A binder for this site on the HTH TFE/IIEalpha-type domain of transcription factor E from Saccharolobus solfataricus faces two kinds of chemistry side by side. Leucines and phenylalanines form a greasy patch, while the rim carries glutamates, a glutamine and backbone groups that need polar partners when they give up water. Every structure and binding outcome here is a computational prediction, not a measured result.

Target sequence: AEDLFINLAKSLLGDDVIDVLRILLDKGTEMTDEEIANQLNIKVNDVRKKLNLLEEQGFVSYRKTRDKDSGWFIYYWKPNIDQIN

Starting minibinder, 83 residues: SKEVRALVKAIFKELSALIEKIGKKYGASKEDRRMLNGLVLAGFMRAVNKAPKKTPATILKIRGESLAKIAKIEKVLKAKAEN

Backbone model:
Amino acid sequence: AEDLFINLAKSLLGDDVIDVLRILLDKGTEMTDEEIANQLNIKVNDVRKKLNLLEEQGFVSYRKTRDKDSGWFIYYWKPNIDQIN
Amino acid sequence: SKEVRALVKAIFKELSALIEKIGKKYGASKEDRRMLNGLVLAGFMRAVNKAPKKTPATILKIRGESLAKIAKIEKVLKAKAEN
């Protein structure tokens, strides 16, 4: 299932988004854009662009949670494939 | 609004039948077919929901984009089946 999922993402969106998608698949739990950026050692803005492309085509989803201390939202991302969690 | 909702519903059914048929044609597992359905149908609905104006013309344009996506998916499935 994961091999087909990756190949579809490559076909529809190209290779540039695959590092983000692979990190999410390998993690097995949801991640923030900052966590992804830290693991890939790339800028958060580049991660956000890739996540938005993936989300538009249905490969990833997010949930947002309000941080009560700061009052701003935290976005958690996951791949749209059944995972063992 | 009624006309648009009916058109969306009809296209959803059309896309669902087509992606399921293509998945079966190339021997996709039940798990893979569920993923393909989600990728196509959720993508279609997301595009419809995000559209600034939901006219029949806009809905038909999104249908065309969804059909093009299914065509690309079919090429991937065909290549996988041949290898």

The binder presents its second helix, including positions 31 to 50, and its third, including 65 to 80. Substitutions are always in the binder, and the partners they touch belong to the target.

Trial 1 makes L39I+K50H. L39 rests on target L8, G58 and F59, and K50 forms a salt bridge with target E55. By the model, the variant is less likely to bind than the start. I39 shifts to target F5 and F59, H50 finds no steady partner, and binder R46 loses its hydrogen bond to the E55 backbone. A looser hold on E55 may be the cost.

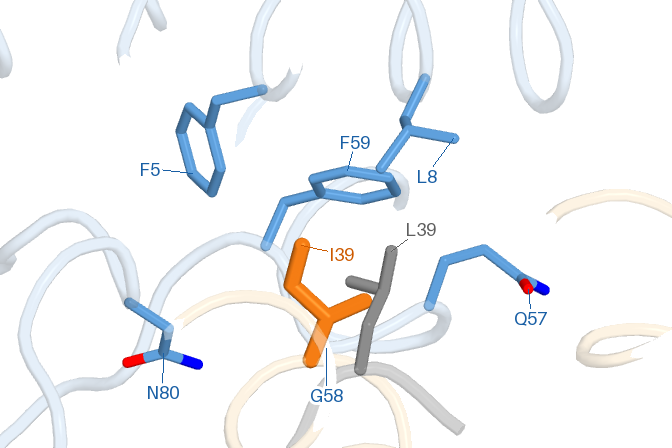
L39I, old side chain gray and new orange, with target residues including F5, L8 and F59 in blue. Dashes in these pictures mark polar contacts in a single prediction; the text counts only contacts that most of the models share.

Trial 2 pairs R34Q+L39I, replacing that leucine and an arginine salt-bridged to target D82. Predicted binding becomes less likely. Q34 hydrogen-bonds to target Q83 and I39 again meets F5 and F59, but the salt bridges from binder positions 34 and 50 both go, perhaps outweighing the new bond.

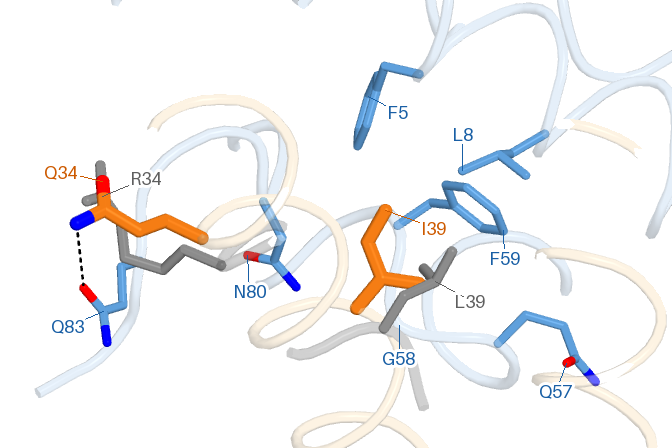
R34Q+L39I with target F5, F59 and Q83.

In trial 3, L39I+A47K+K50H+K69A, the first trial's pair is joined by changes at A47, which has no steady contact, and K69, which lies on target L12 and hydrogen-bonds to the side chain and backbone of Q57. The model finds binding far less likely. K47 only grazes target E56, and H50 and A69 lack partners, so two polar anchors seem to go unreplaced.

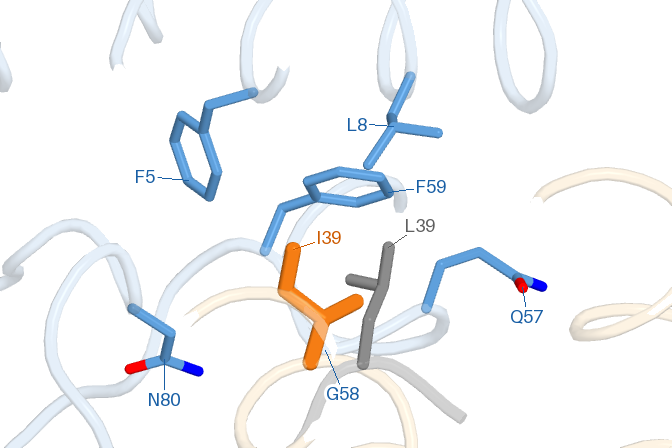
L39I with target F5, G58 and F59.

Trial 4, K72I+V76P, alters third-helix residues touching target L12 and L8, respectively. This design is less likely to bind, by the model. Both positions keep those partners and add S11, and P76 also reaches N7. Proline lacks the amide hydrogen a helix uses, so backbone strain could offset the extra contact.

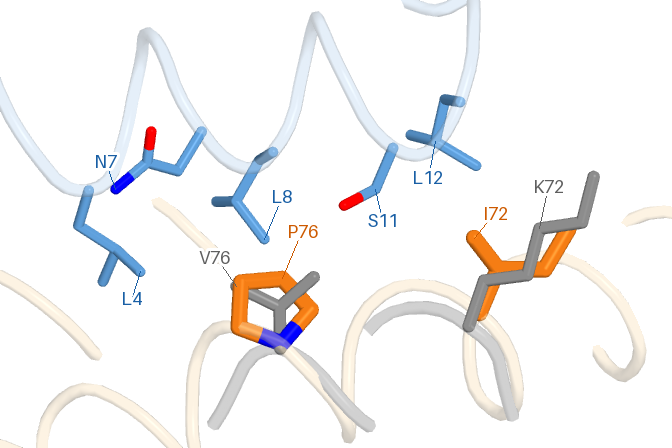
K72I+V76P with target N7, L8, S11 and L12.

Trial 5 combines E31M+L39W+K50N+K72N, at residues that meet target A1, the greasy patch, E55 and L12, in that order. The computed likelihood of binding falls. W39 reaches target L12 and the Q57 backbone, and N72 hydrogen-bonds to S11 and the L8 backbone. However, N50 leaves E55 and binder R34 leaves D82, losses that may matter more.

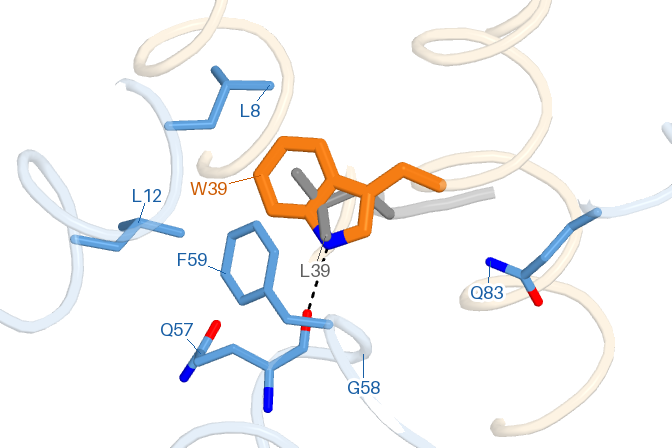
L39W with target L8, L12, Q57 and F59.

Trial 6, R34A+K50R, changes residues salt-bridged to target D82 and E55. The model rates it less likely to bind. R50 preserves the E55 bridge, whereas A34 merely touches target I84. The missing D82 pairing is a plausible cause, though neither substitution is tested alone.

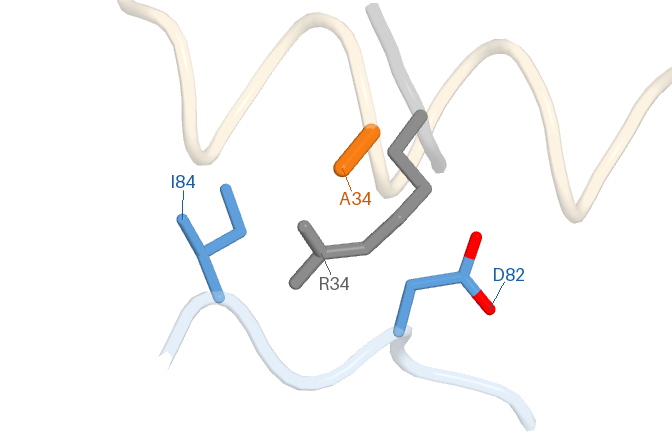
R34A with target D82 and I84.

Trial 7 makes E31Y+L39M, where E31 touches target A1 and L39 covers L8, G58 and F59. Binding is far less likely in the model. Y31 hydrogen-bonds to target N85 and the D82 backbone, and M39 trades L8 for F5. Binder K50 and R46 each lose a bond to E55, suggesting that gains at one end of the helix disturb the other.

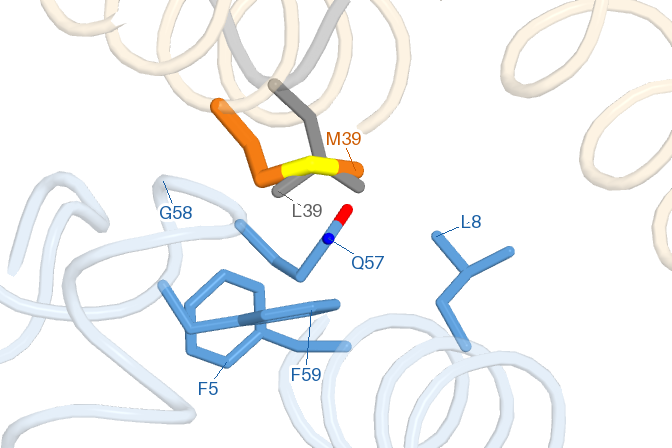
L39M with target F5, G58 and F59.

Trial 8, D32Y+L39M+K69H+K72N, replaces residues that together contact target L4, L8, L12 and Q57 through F59. The result is far less likely to bind, by the model. No reliable placement of the binder emerges, so contacts cannot explain the drop.

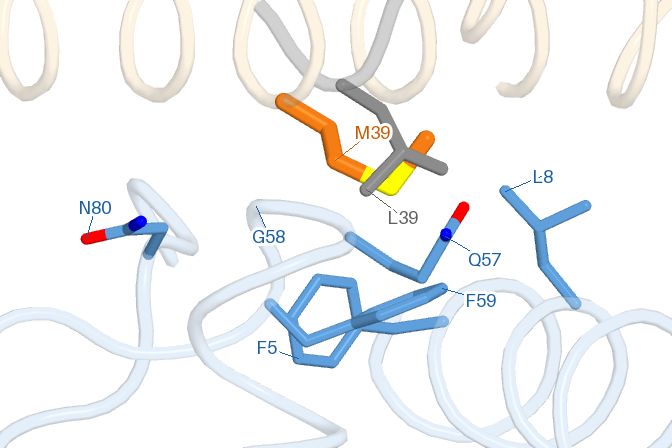
L39M with target F5, L8 and F59.

Trial 9 tries L39I+R46I+E65K+K69N. L39 sits on the greasy patch, R46 grips target E55, E65 has no steady partner, and K69 holds target L12 and Q57. Modelled binding is less likely. I46 lies against E55 and E56 without pairing their charges, while N69 keeps both partners. Binder E31 now approaches target D82, and their repulsion may contribute.

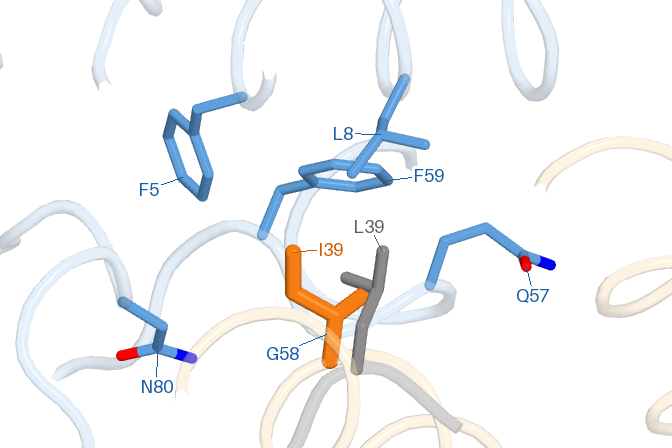
L39I with target F5, Q57 and F59.

Trial 10, still from the start, makes R34Q+L39I+R46A+K50H, changing the central leucine and the residues salt-bridged to target D82 and E55. The model judges it more likely to bind, and it becomes the best design so far. H50 now rests on and hydrogen-bonds to E55, I39 covers target F5, G58 and F59, and binder A42 settles on G58. The small A46 may let the helix sit closer, since H50 had no steady partner alongside R46. The gain nevertheless belongs to the combination.

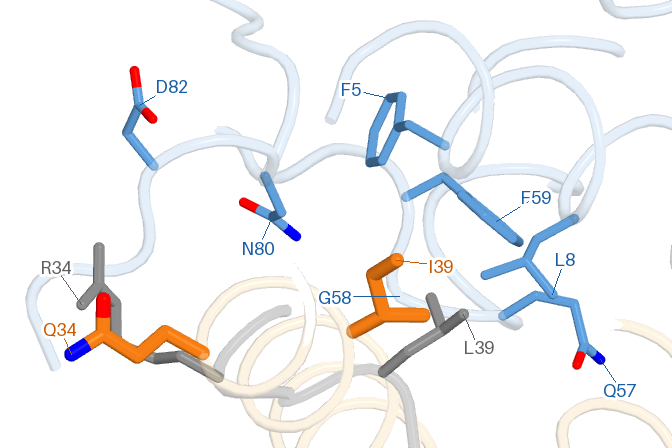
R34Q+L39I with target F5, G58, F59 and D82.

Trial 11 adds I39F+H50N+I73L+V76W to this design. I39 and H50 hold the contacts just described, and I73 and V76 touch target L8. Predicted binding becomes far less likely, and the binder's position is uncertain. The larger aromatic rings may crowd the interface, but there are no dependable contacts to confirm it.

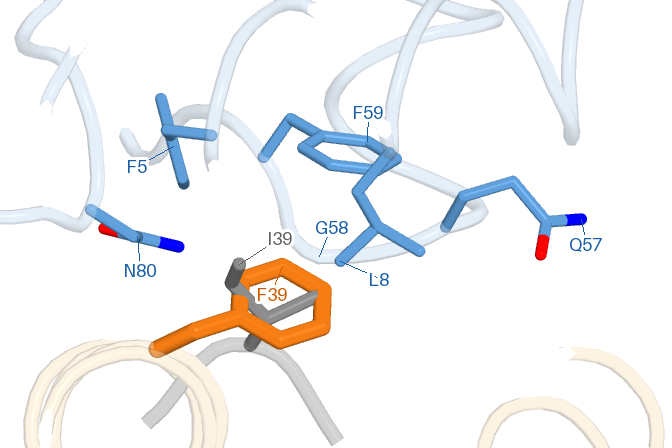
I39F with target F5, L8 and F59.

In trial 12, L36V+K69R, the old leucine touches target L4, and the lysine meets L12 and the Q57 backbone. The variant is slightly more likely to bind, by the model, and both substitutions carry forward. V36 just brushes L4 and L8, while R69 keeps L12 and bonds to the Q57 side chain. These small shifts offer no clear explanation.

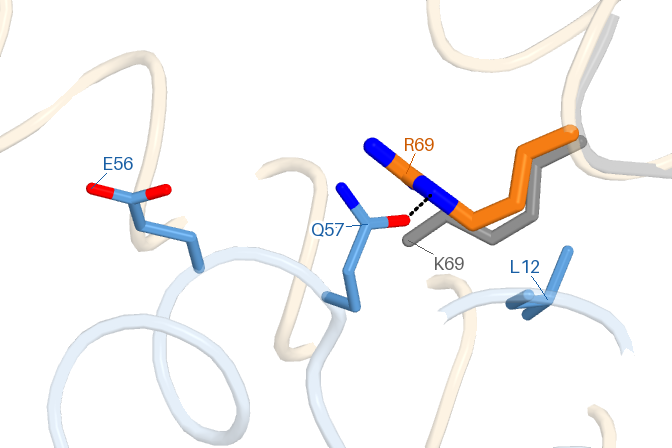
K69R with target L12, E56 and Q57.

Trial 13, V36I+A79R, changes that lightly engaged valine and an alanine without steady contact. The model finds binding about as likely, and neither is kept. I36 still only skims target L4 and L8, and R79 stays free, suggesting that both are peripheral.

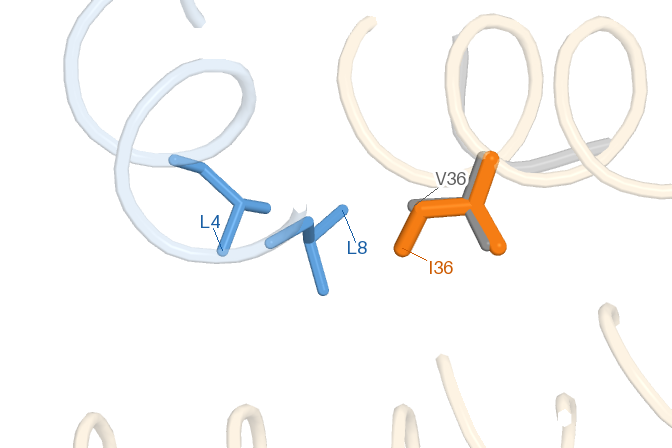
V36I with target L4 and L8.

Trial 14 makes I39K+A42N, at residues that together cover target F5, G58 and F59. Computed binding is far less likely, with no trustworthy arrangement of the pair. Burying a charge against phenylalanines is probably costly, and asparagine may not fit over G58.

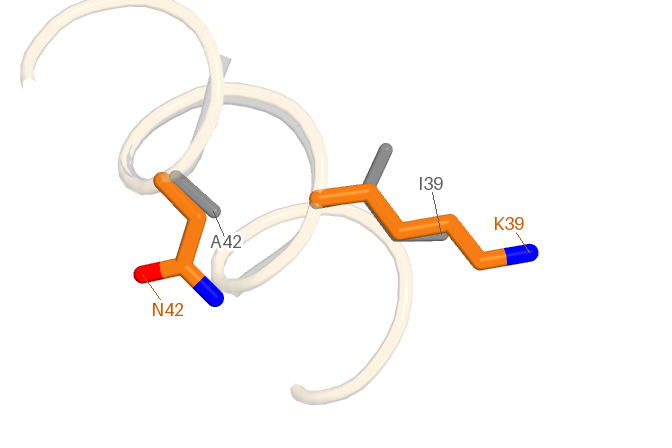
I39K+A42N, with the old binder laid onto the new pose and no target residue near enough to draw.

Trial 15 is G43A+A46I+A47K+R69N. G43 skims target E56 through G58, A46 brushes E55, A47 is free, and R69 holds L12 and Q57. The modelled likelihood of binding is essentially unchanged, so the best design so far stands. A43 meets Q57, I46 meets E55 and N69 keeps both partners, but binder I39 leaves G58. Gains and losses may cancel.

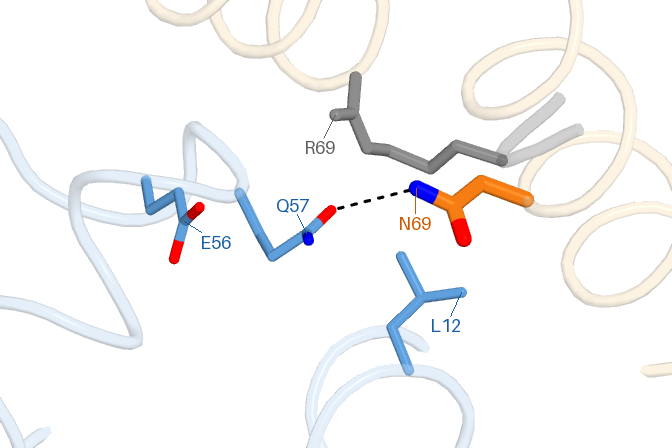
R69N with target L12, E56 and Q57.

Trial 16, G43A+A46K, enlarges the two small residues skimming target E55 through G58. By the model, binding is less likely. A43 touches Q57 and K46 forms a salt bridge with E55, yet binder A42 loses G58. Close seating on this loop may be worth more than an added charge pair.

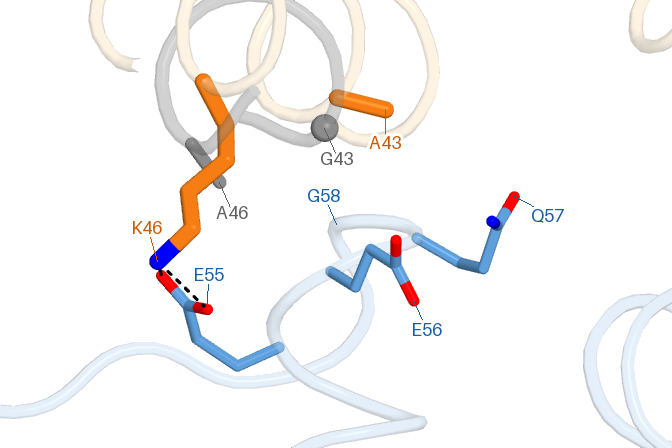
G43A+A46K with target E55, Q57 and G58.

Trial 17 makes A47K+R69A, changing the free alanine and the arginine on target L12 and Q57. This variant is more likely to bind in the model and becomes the best design so far. K47 lies along target E56 and hydrogen-bonds to its backbone, while A69 scarcely reaches L12 and Q57. In trial 3 the same residues accompanied a large drop and K47 only grazed E56, so their value apparently depends on the surrounding substitutions.

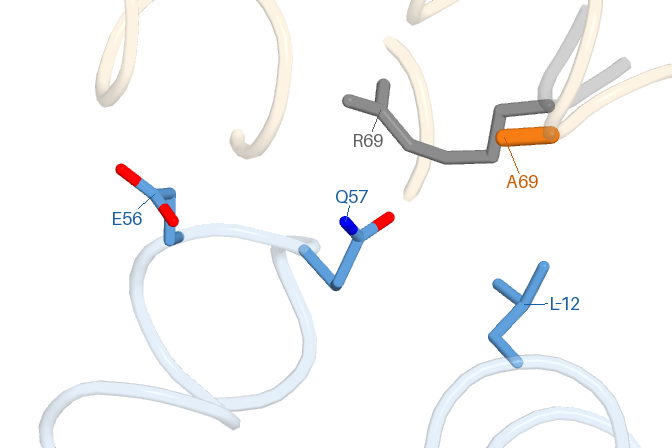
R69A with target L12, E56 and Q57.

Trial 18, I39H+G43D, replaces the isoleucine on target F5, G58 and F59 and the glycine near E55 through G58. The model makes binding far less likely and cannot place the binder reliably. A polar ring on the greasy patch and an acid near the target's glutamates could each be responsible.

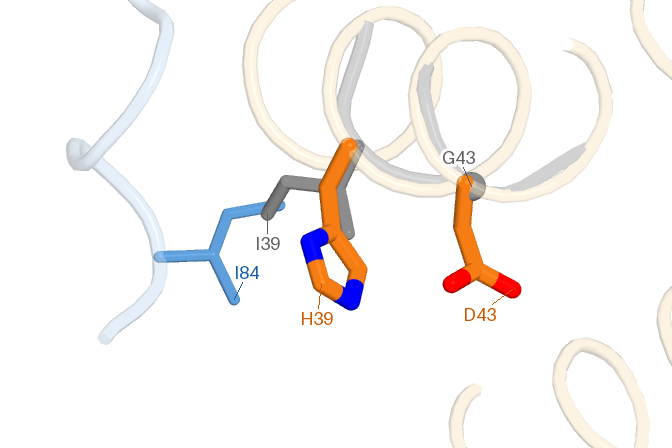
I39H+G43D with target I84, the old binder laid onto the new pose.

Trial 19 tries E31T+G43K, at residues lightly touching target A1 and the E55 to G58 stretch. Predicted binding is slightly less likely, and neither is kept. T31 has no steady partner. K43 hydrogen-bonds to target Q57, but binder A46 and K47 lose E55 and E56, as though the long side chain displaces its neighbours.

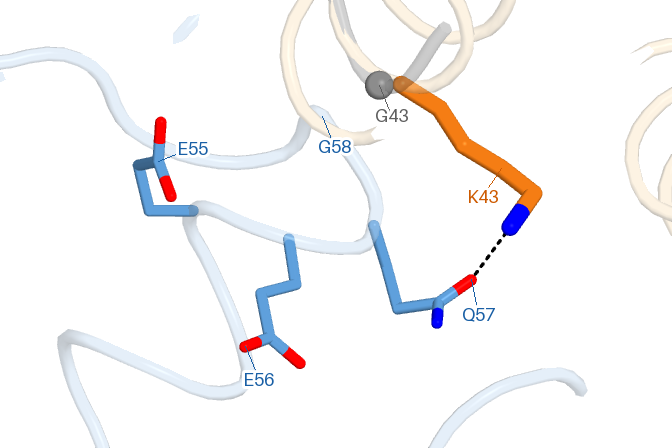
G43K with target E55, E56 and Q57.

The best design overall is that of trial 17, carrying R34Q+L36V+L39I+R46A+A47K+K50H+K69A. By the model, it is far more likely to bind than the start, and its interface is predicted with confidence.

Final sequence: SKEVRALVKAIFKELSALIEKIGKKYGASKEDRQMVNGIVLAGFMAKVNHAPKKTPATILKIRGESLAAIAKIEKVLKAKAEN

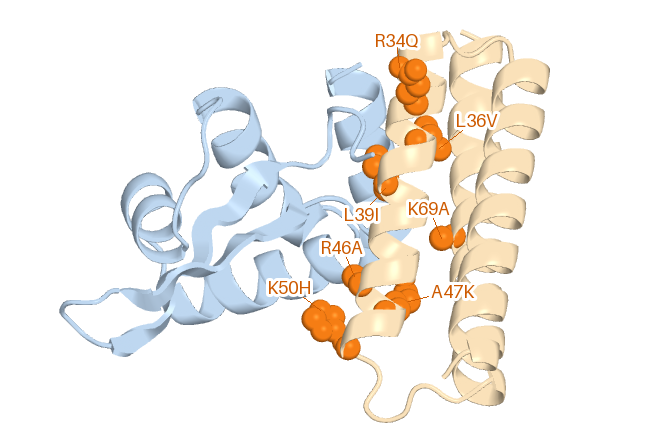
The final complex, target pale blue and binder pale orange, with side chains that differ from the start as orange spheres.

The predictions favor an aliphatic core. Binder M35 and I39 cover target L4, F5, G58, F59 and I81, while I73, V76, L77 and the chain of K72 cover target L4, L8 and L12. They favor small residues at binder positions 42, 43 and 46, facing target E55 through G58. At the rim, they favor H50 bonding to target E55, K47 bonding to the E56 backbone and Q34 resting on Q83, and in this setting alanine suffices at 69. These preferences work as a set, since I39 and H50 also appear in poorer variants.

The predictions disfavor combinations that put aromatic, polar or charged residues at 39, asparagine at 42, an acid at 43, or proline or tryptophan at 76. They also suggest avoiding a new hydrogen bond or salt bridge that comes at the price of neighbouring contacts.